# Side-chain replacements in a minibinder against a bacterial tautomerase family protein

Our target is a bacterial protein of the tautomerase family: MPDILVEVRGSWLEGKQSEFLDAVHRGVVEALATPADEPLARLIEHAAANYAIPHAAGDRFTRIEIVLFQGRSLEAKRDLYQAIVRNLEVFGVPPGDIKVVLIEIPSENVGFRGGKAACDVDLGYSLKV

We start from this 68-residue minibinder: GLEELIDSILEAALGLASPELREAVRQETLRRAREEGAENYSPVHRIFRETAREVRAEDAARRARRGR

Computed backbone of the complex, before any changes:
């Protein structure tokens, strides 16, 4: 956690898919203080006909959905949005074509590490950022 | 040690940033972390994040002054 889903329209990434996911994850590490060695990110390249995007958006429109534990500050969230915008610039994604949606959940709603509720585990990092 | 921790944060978070930005953030993060006696990931990352925000803001202000 955080769990990252990146959605794009078409196949314009052309072999840069893992670098693209890495760039988003770097923004999460920068803004949210999660350990860098635990990435969880996936990409969906929707067929163009299957993904309606805002009329003003270009071909590289990017939606990013992140499931994360609640408790981060609005300031950290603002830092996250800006870090993602900066990190995706090298891929030709205009800042206005990036939409980030955060889904905050309580730690009791995540099971990991052999079936433990996350609220019962020492995460090794602070959510208060 | 502390330098290794800061370097791992910089590589993970700022790997796409310019070398100049990374070095400025590195030097100031290290200085502040030593001043506070911070050695663990969370307090060092907080110092890193605050430092990166300040360095980026100063860089933006510098560019704005030159562009006028």
């Amino acid at each position: 956690m955080p769990d990252i889903l990146v959605e794009v329209r078409g196949s314009w990434l052309e072999g840069k898919q893992s670098e693209f996911l890495d760039a988003v994850h770097r923004g999460v590490v920068e803004a949210l203080a999660t350990p860098a060695d635990e990435p969880l990110a996936r990409l969906i390249e929707h067929a163009a006909a299957n993904y309606a995007i805002p009329h003003a958006a270009g071909d590289r429109f990017t939606r990013i959905e992140i499931v994360l534990f609640q408790g981060r500050s609005l300031e950290a969230k603002r830092d996250l949005y800006q870090a993602i915008v900066r990190n995706l610039e090298v891929f030709g994604v205009p800042p206005g074509d990036i939409k980030v949606v955060l889904i905050e959940i309580p730690s009791e709603n995540v099971g990991f590490r052999g079936g433990k509720a996350a609220c019962d585990v020492d995460l090794g990092y602070s959510l208060k950022v | 040690g502390l330098e290794e921790l800061i370097d791992s944060i910089l590589e993970a978070a700022l790997g796409l940033a310019s070398p100049e930005l990374r070095e400025a953030v590195r030097q100031e993060t290290l200085r502040r972390a030593r001043e506070e006696g911070a050695e663990n990931y969370s307090p060092v990352h907080r110092i890193f994040r605050e430092t990166a925000r300040e360095v980026r803001a100063e860089d933006a202000a510098r560019r704005a002054r030159r562009g006028r």

The site has two main parts. A target helix carrying Ala23, Arg26, Val29, Glu30 and Ala31 runs into a loop from Leu32 to Ala36. Beside it, another helical stretch presents acidic Glu75 and Asp79, then Arg86 and Asn87. A loop around target Ser126 borders the site.

The binder meets this surface with the end of its first helix, the loop that follows, and one face of its third helix. Every structure and outcome we discuss is computed, with no binding measurement behind it. Each variant is compared with the best so far, which we call the working design.

## Glu50Lys

We begin on the binder's third helix, reversing the charge of Glu50, which has no lasting contact with the target. The binder bearing Glu50Lys is predicted to outperform the starting design.

Lys50 finds no partner either, though binder Tyr41 now rests against target Pro35. Less negative charge may suit a helix that faces target Glu75 and Asp79. We carry Lys50 forward.

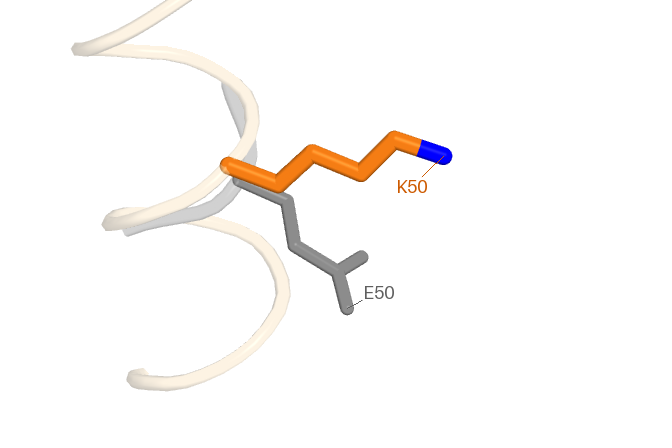
Glu50Lys, with the old side chain gray and the new one orange; target residues, blue in these close-ups, are too distant to appear here. Only one of the repeated predictions is pictured each time, with dashes for its possible hydrogen bonds; the discussion ignores those that don't recur across predictions.

## Tyr41Phe/Thr51Val

Binder Tyr41 lies against target Ala33, Thr34, Pro35 and Tyr125 and hydrogen-bonds to the Thr34 backbone, while binder Thr51 has no regular partner. Set against the working design, this variant's computed binding is far worse.

No reliable bound arrangement emerges. Both replacements remove a hydroxyl, and losing the tyrosine's hydrogen bond is a plausible cause, but we cannot separate the two.

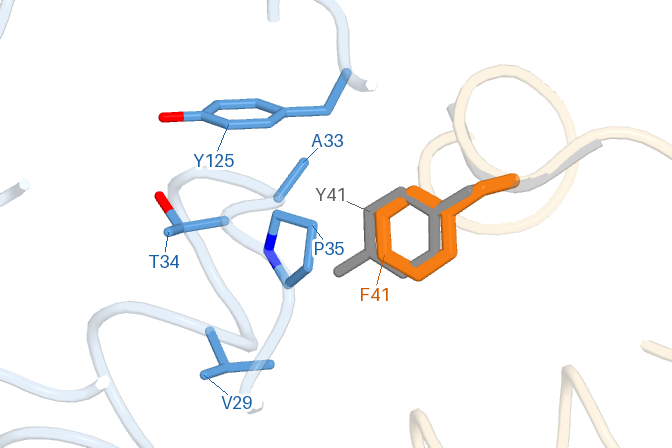
Tyr41Phe overlaid on the earlier pose, with target Ala33, Thr34, Pro35 and Tyr125.

## Arg46Glu

Arg46, on the binder's third helix, makes no sustained target contact. Applied to the working design, Arg46Glu is predicted to disfavor binding.

The glutamate only grazes target Val129. Binder Tyr41 loses target Pro35, and binder His45 loses its hydrogen bond to the backbone of target Glu30. The cost may be indirect, though these contacts do not settle it.

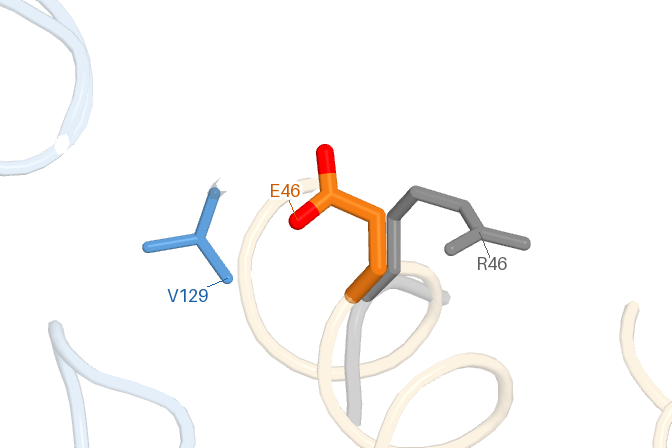
Arg46Glu beside target Val129.

## Gly1Ser

Gly1 sits at the binder's amino terminus and does not engage the target. Following Gly1Ser, the binder is expected to bind about as strongly as before.

Serine engages nothing either, which probably explains the indifference. We keep glycine.

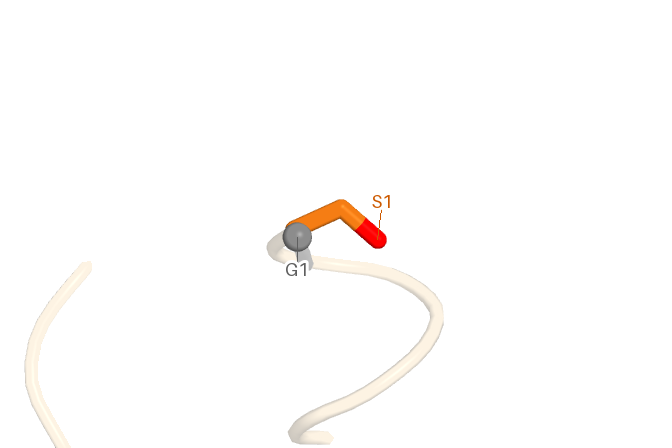
Gly1Ser, with no target residue near enough to draw.

## Leu16Trp/Ser42Asn

Binder Leu16, in the loop after the first helix, nestles against target Ala23, Arg26 and Asn87. Binder Ser42, on the third helix, hydrogen-bonds to the backbone of target Ser126. Modelled binding with Leu16Trp/Ser42Asn worsens sharply.

The binder can no longer be placed with confidence. Tryptophan may be too bulky for the leucine's space, although the asparagine could contribute.

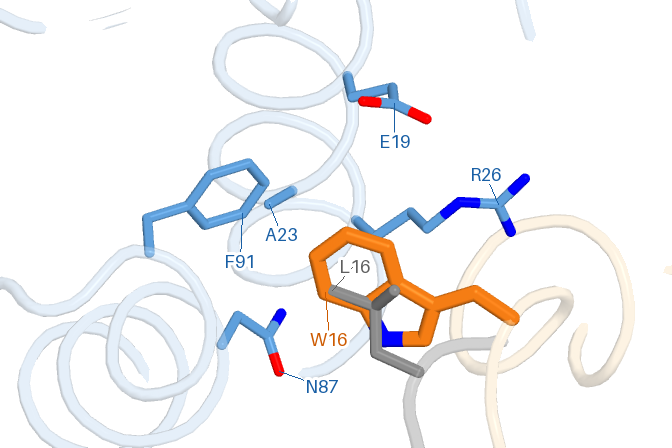
Leu16Trp among target Glu19, Ala23, Arg26, Asn87 and Phe91.

## Ser42Gly

Now we remove the side chain of binder Ser42, the partner of the target's Ser126 backbone. This replacement compromises predicted affinity.

Gly42 holds no lasting contact. Binder Leu14 and Arg49 gain packing against target Glu30 and Asp79, respectively, while binder Tyr41 and His45 lose theirs against target Pro35 and Glu30. In this sequence context, the lost bond and shifted packing seem to be a poor trade.

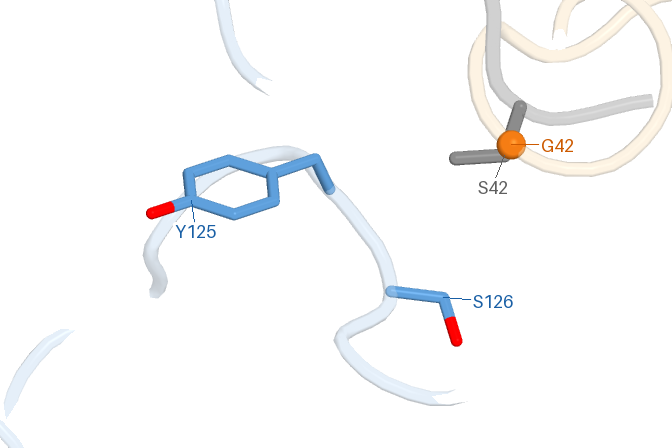
Ser42Gly with target Tyr125 and Ser126.

## Ala12Gln/Arg49Tyr

Ala12, on the binder's first helix, hydrogen-bonds through its backbone to target Arg26. Binder Arg49 forms salt bridges with target Glu75 and Asp79, touches Ala31 and Ala76, and hydrogen-bonds to the Ala31 backbone. The binder bearing both replacements is predicted to fall far short of the working design.

Its position on the target is uncertain. Tyrosine cannot form those salt bridges, a likely cost, though glutamine's share is unknown.

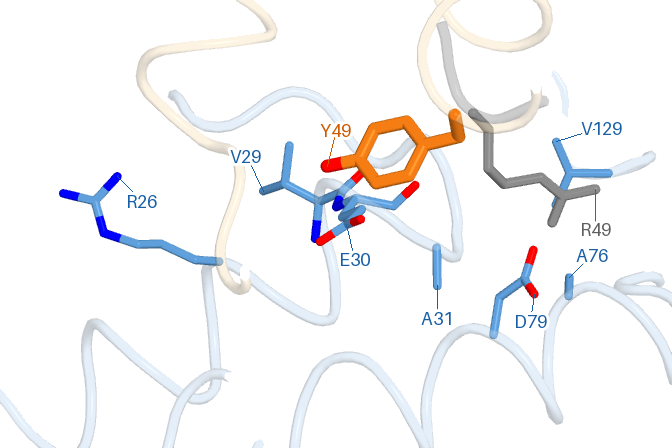
Arg49Tyr superimposed on the earlier pose, near target Glu30, Ala31, Ala76 and Asp79.

## Leu10Val/Arg46Glu

Here we shorten Leu10 on the binder's first helix and again reverse the charge of Arg46. Neither has a steady target partner. Compared with the working design, this variant's predicted binding is better.

Neither new side chain engages the target. Binder Leu14 gains contact with target Glu30, binder His45 shifts its packing from target Glu30 to Ala31 and Leu32, and binder Tyr41 leaves target Pro35. Since Arg46Glu alone is unfavorable, Val10 appears to make the difference, at least alongside Glu46, perhaps by adjusting how the helices sit together. Both replacements join the working design.

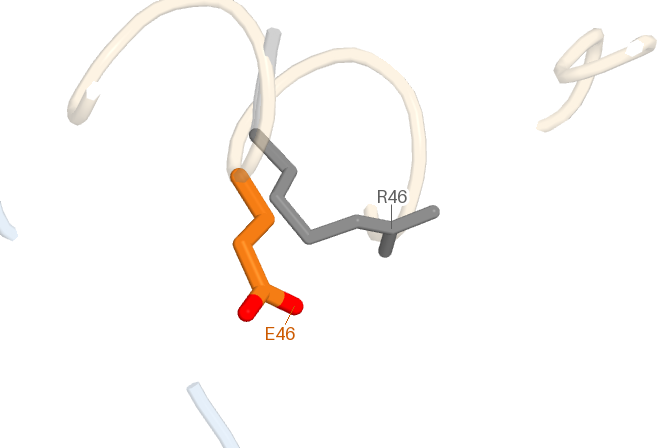
Arg46Glu, with no target residue within drawing distance.

## Arg49Glu

Binder Arg49 now lies against target Ala31, Glu75, Ala76 and Asp79, pairing with both acids. Applied to the working design, Arg49Glu strongly disfavors binding in the prediction.

We get no dependable complex. The likely reason is that a carboxylate facing two others turns attraction into repulsion.

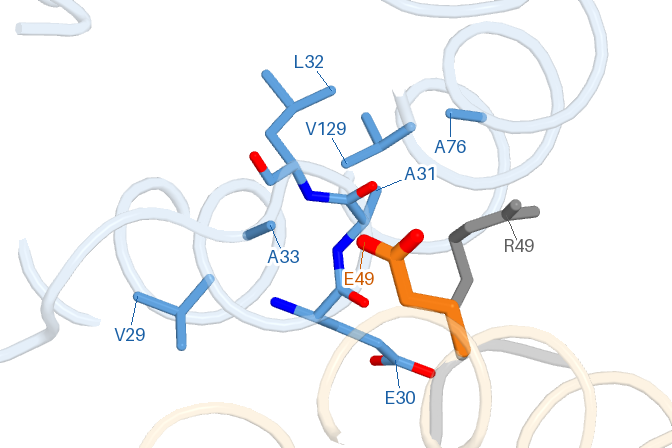
Arg49Glu placed on the earlier pose, with target residues including Glu30, Ala31 and Ala76.

## His45Arg

Binder His45 hydrogen-bonds to the backbone of target Val29 and fits against Ala31, Leu32 and Ala33. Following His45Arg, the binder is expected to bind far more weakly.

No convincing placement remains. The compact histidine ring seems suited to the spot where the target helix ends and exposes its backbone. Arginine also donates hydrogen bonds, but is probably too long here.

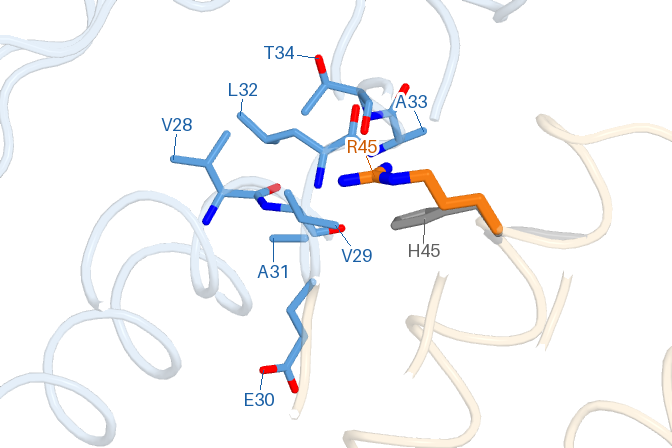
His45Arg on the earlier pose, beside target Val28 through Thr34.

## Ser42Gln/Arg56Tyr

Binder Ser42 touches target Ser126 and bonds to its backbone. Farther along the third helix, Arg56 forms a salt bridge with target Glu30 and leans on target Arg86 despite their like charges. Computed binding with this pair worsens greatly.

The bound geometry is unresolved. Losing the salt bridge could explain it, as could crowding by the longer glutamine.

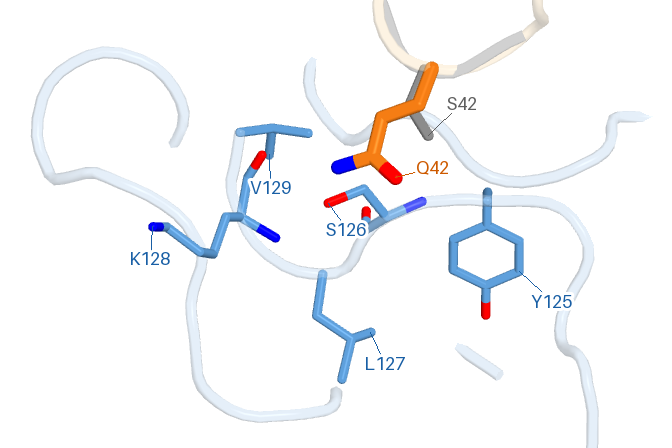
Ser42Gln overlaid on the earlier pose, alongside target Tyr125 through Val129.

## Leu14Lys

Leu14, in the binder's loop, rests against target Glu30. The Leu14Lys replacement severely compromises predicted affinity.

We might imagine a new salt bridge, but no trustworthy complex appears. Leucine's branched, nonpolar side chain may provide packing or loop support that lysine cannot.

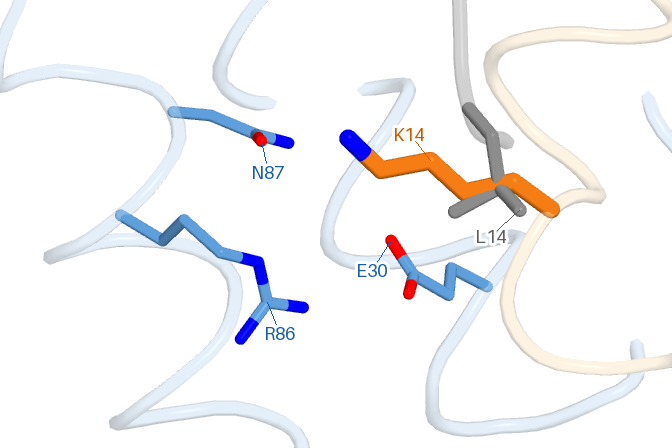
Leu14Lys with target Glu30, Arg86 and Asn87.

## Ser42Leu/His45Glu

Both binder residues bond to target backbone, Ser42 at Ser126 and His45 at Val29, and the histidine also covers target Ala31 through Ala33. The binder bearing this pair is predicted to underperform the working design by a wide margin.

We cannot assign new contacts. Glutamate's side chain cannot ordinarily donate a hydrogen bond and may be repelled by target Glu30, while leucine adds bulk. Either could be responsible.

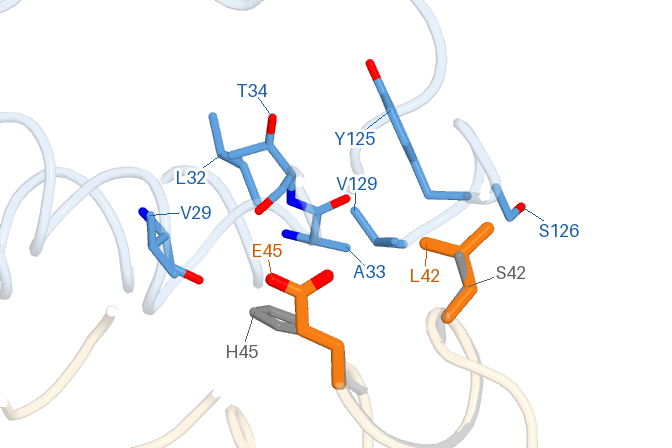
Ser42Leu/His45Glu on the earlier pose, near target Val29, Leu32, Ala33, Tyr125 and Ser126.

## Ser42Gly with Val10 and Glu46 present

Binder Ser42 still touches target Ser126 and hydrogen-bonds to its backbone. Judged against the present working design, the Ser42Gly variant has better predicted binding.

Gly42 merely brushes target Ser126, so the contacts do not explain the gain. The same replacement is unfavorable without Leu10Val/Arg46Glu, which shows how an outcome can depend on the surrounding sequence. We carry Gly42 forward.

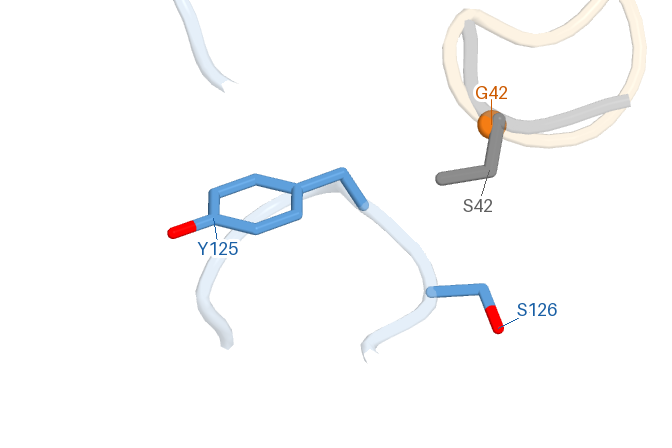
Ser42Gly next to target Tyr125 and Ser126.

## His45Leu

Binder His45 now hydrogen-bonds to the backbones of target Val29 and Leu32 and lies along Ala31 through Ala33. Applied to the working design, His45Leu is computed to disfavor binding.

Leucine touches target Ala33 and Thr34 without those bonds. Binder Tyr41 moves from target Ala33 and Thr34 to Pro35 and the Ala36 backbone, and binder Arg49 gains a bond to the target's Ala31 backbone. Nonpolar packing apparently cannot fully replace histidine's polar fit.

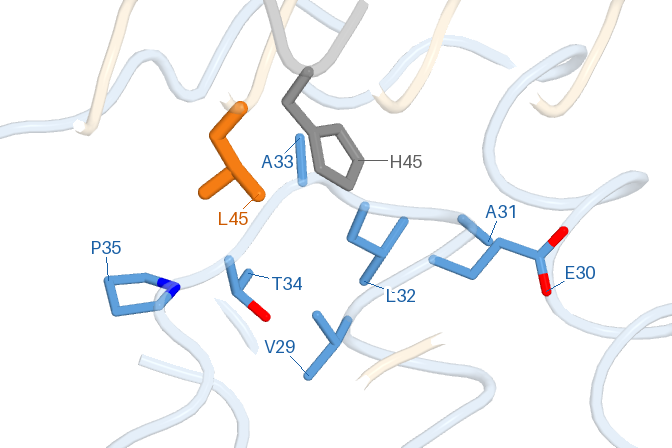
His45Leu with target Val29 through Pro35.

## Leu16Thr/Arg56Gln

Binder Leu16 contacts target Ala23, Arg26 and Asn87, while binder Arg56 pairs with target Glu30 and touches Arg86. Following these replacements, the binder is predicted to bind much more weakly.

Its placement is unreliable. Threonine offers less nonpolar surface and glutamine has no charge, so either part of the interface may suffer.

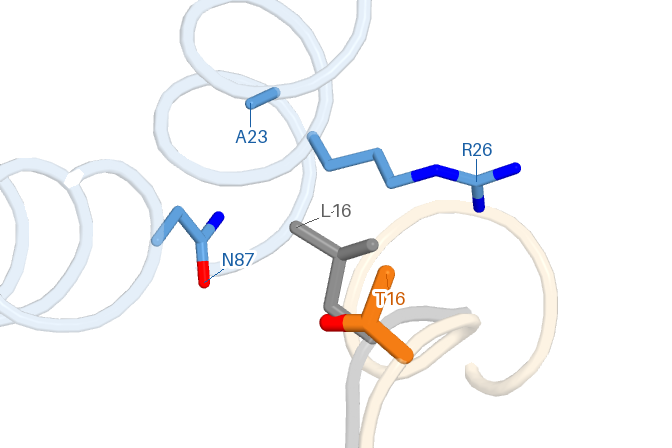
Leu16Thr superimposed on the earlier pose, with target Ala23, Arg26 and Asn87.

## Arg53Leu/Arg56Gln

On the binder's third helix, Arg53 forms salt bridges with target Glu75 and Asp79, and Arg56 with target Glu30. Modelled binding with both replaced worsens drastically.

No clear binding mode is found. Removing two positive charges opposite these acids is the probable cause, though neither replacement is tested alone.

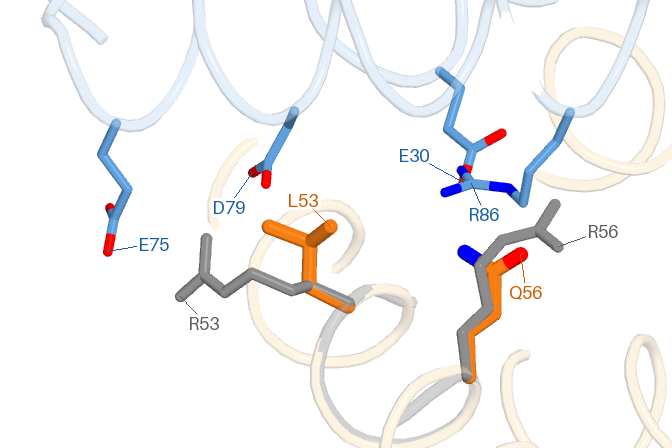
Arg53Leu/Arg56Gln on the earlier pose, facing target Glu30, Glu75, Asp79 and Arg86.

## Leu14Arg

We return to binder Leu14 and its packing against target Glu30. The Leu14Arg replacement greatly compromises expected affinity.

The complex is too uncertain to read contacts from. Arginine fares as lysine does, suggesting that this position needs nonpolar packing despite the neighboring acid.

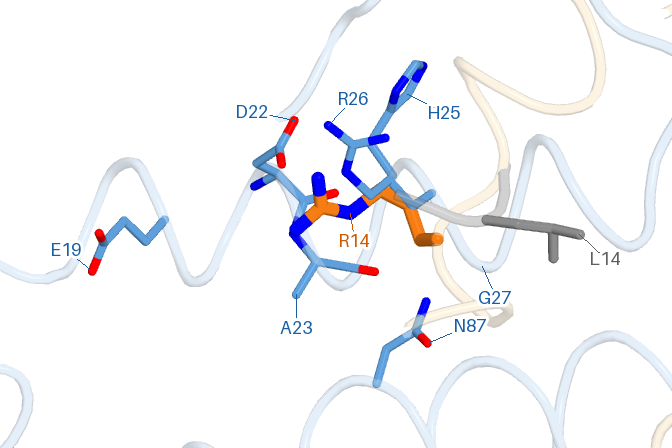
Leu14Arg near target Glu19, Asp22, Ala23, Arg26 and Asn87.

## What this target wants from a binder

The best design overall carries Leu10Val/Ser42Gly/Arg46Glu/Glu50Lys: GLEELIDSIVEAALGLASPELREAVRQETLRRAREEGAENYGPVHEIFRKTAREVRAEDAARRARRGR

Its predicted binding is far better than the starting design's, and its interface is modelled with confidence. Notice that none of the four new residues makes a substantial target contact.

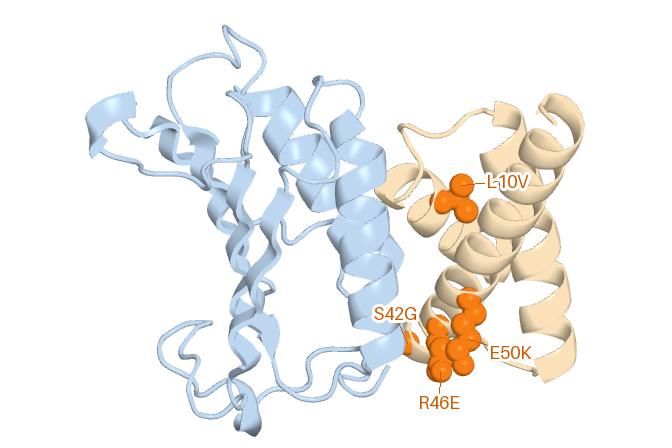
The whole final complex, with the target pale blue, the binder pale orange, and side chains that differ from the start as orange spheres.

The predictions favor a positive face on the binder's third helix, with Arg49 and Arg53 opposite target Glu75 and Asp79, and Arg56 opposite target Glu30. They also favor rings that both pack and hydrogen-bond to target backbone, namely binder His45 and Tyr41. The evidence is clearest for Arg49 and His45, since the others are changed only in pairs.

In the binder's loop, the predictions favor leucine at 14 and, less directly, at 16. Binder Ala13 and Phe48 add packing around target Glu30, and the backbones of binder Glu11 and Ala12 hold target Arg26, though no variant isolates their roles.

To preserve predicted binding, avoid positive charge at binder position 14, negative charge at 49, and replacing His45, and be wary of removing the interface arginines or the hydroxyl of Tyr41. The computed gains come from positions around these contacts, where each replacement needs judging in the sequence that will carry it.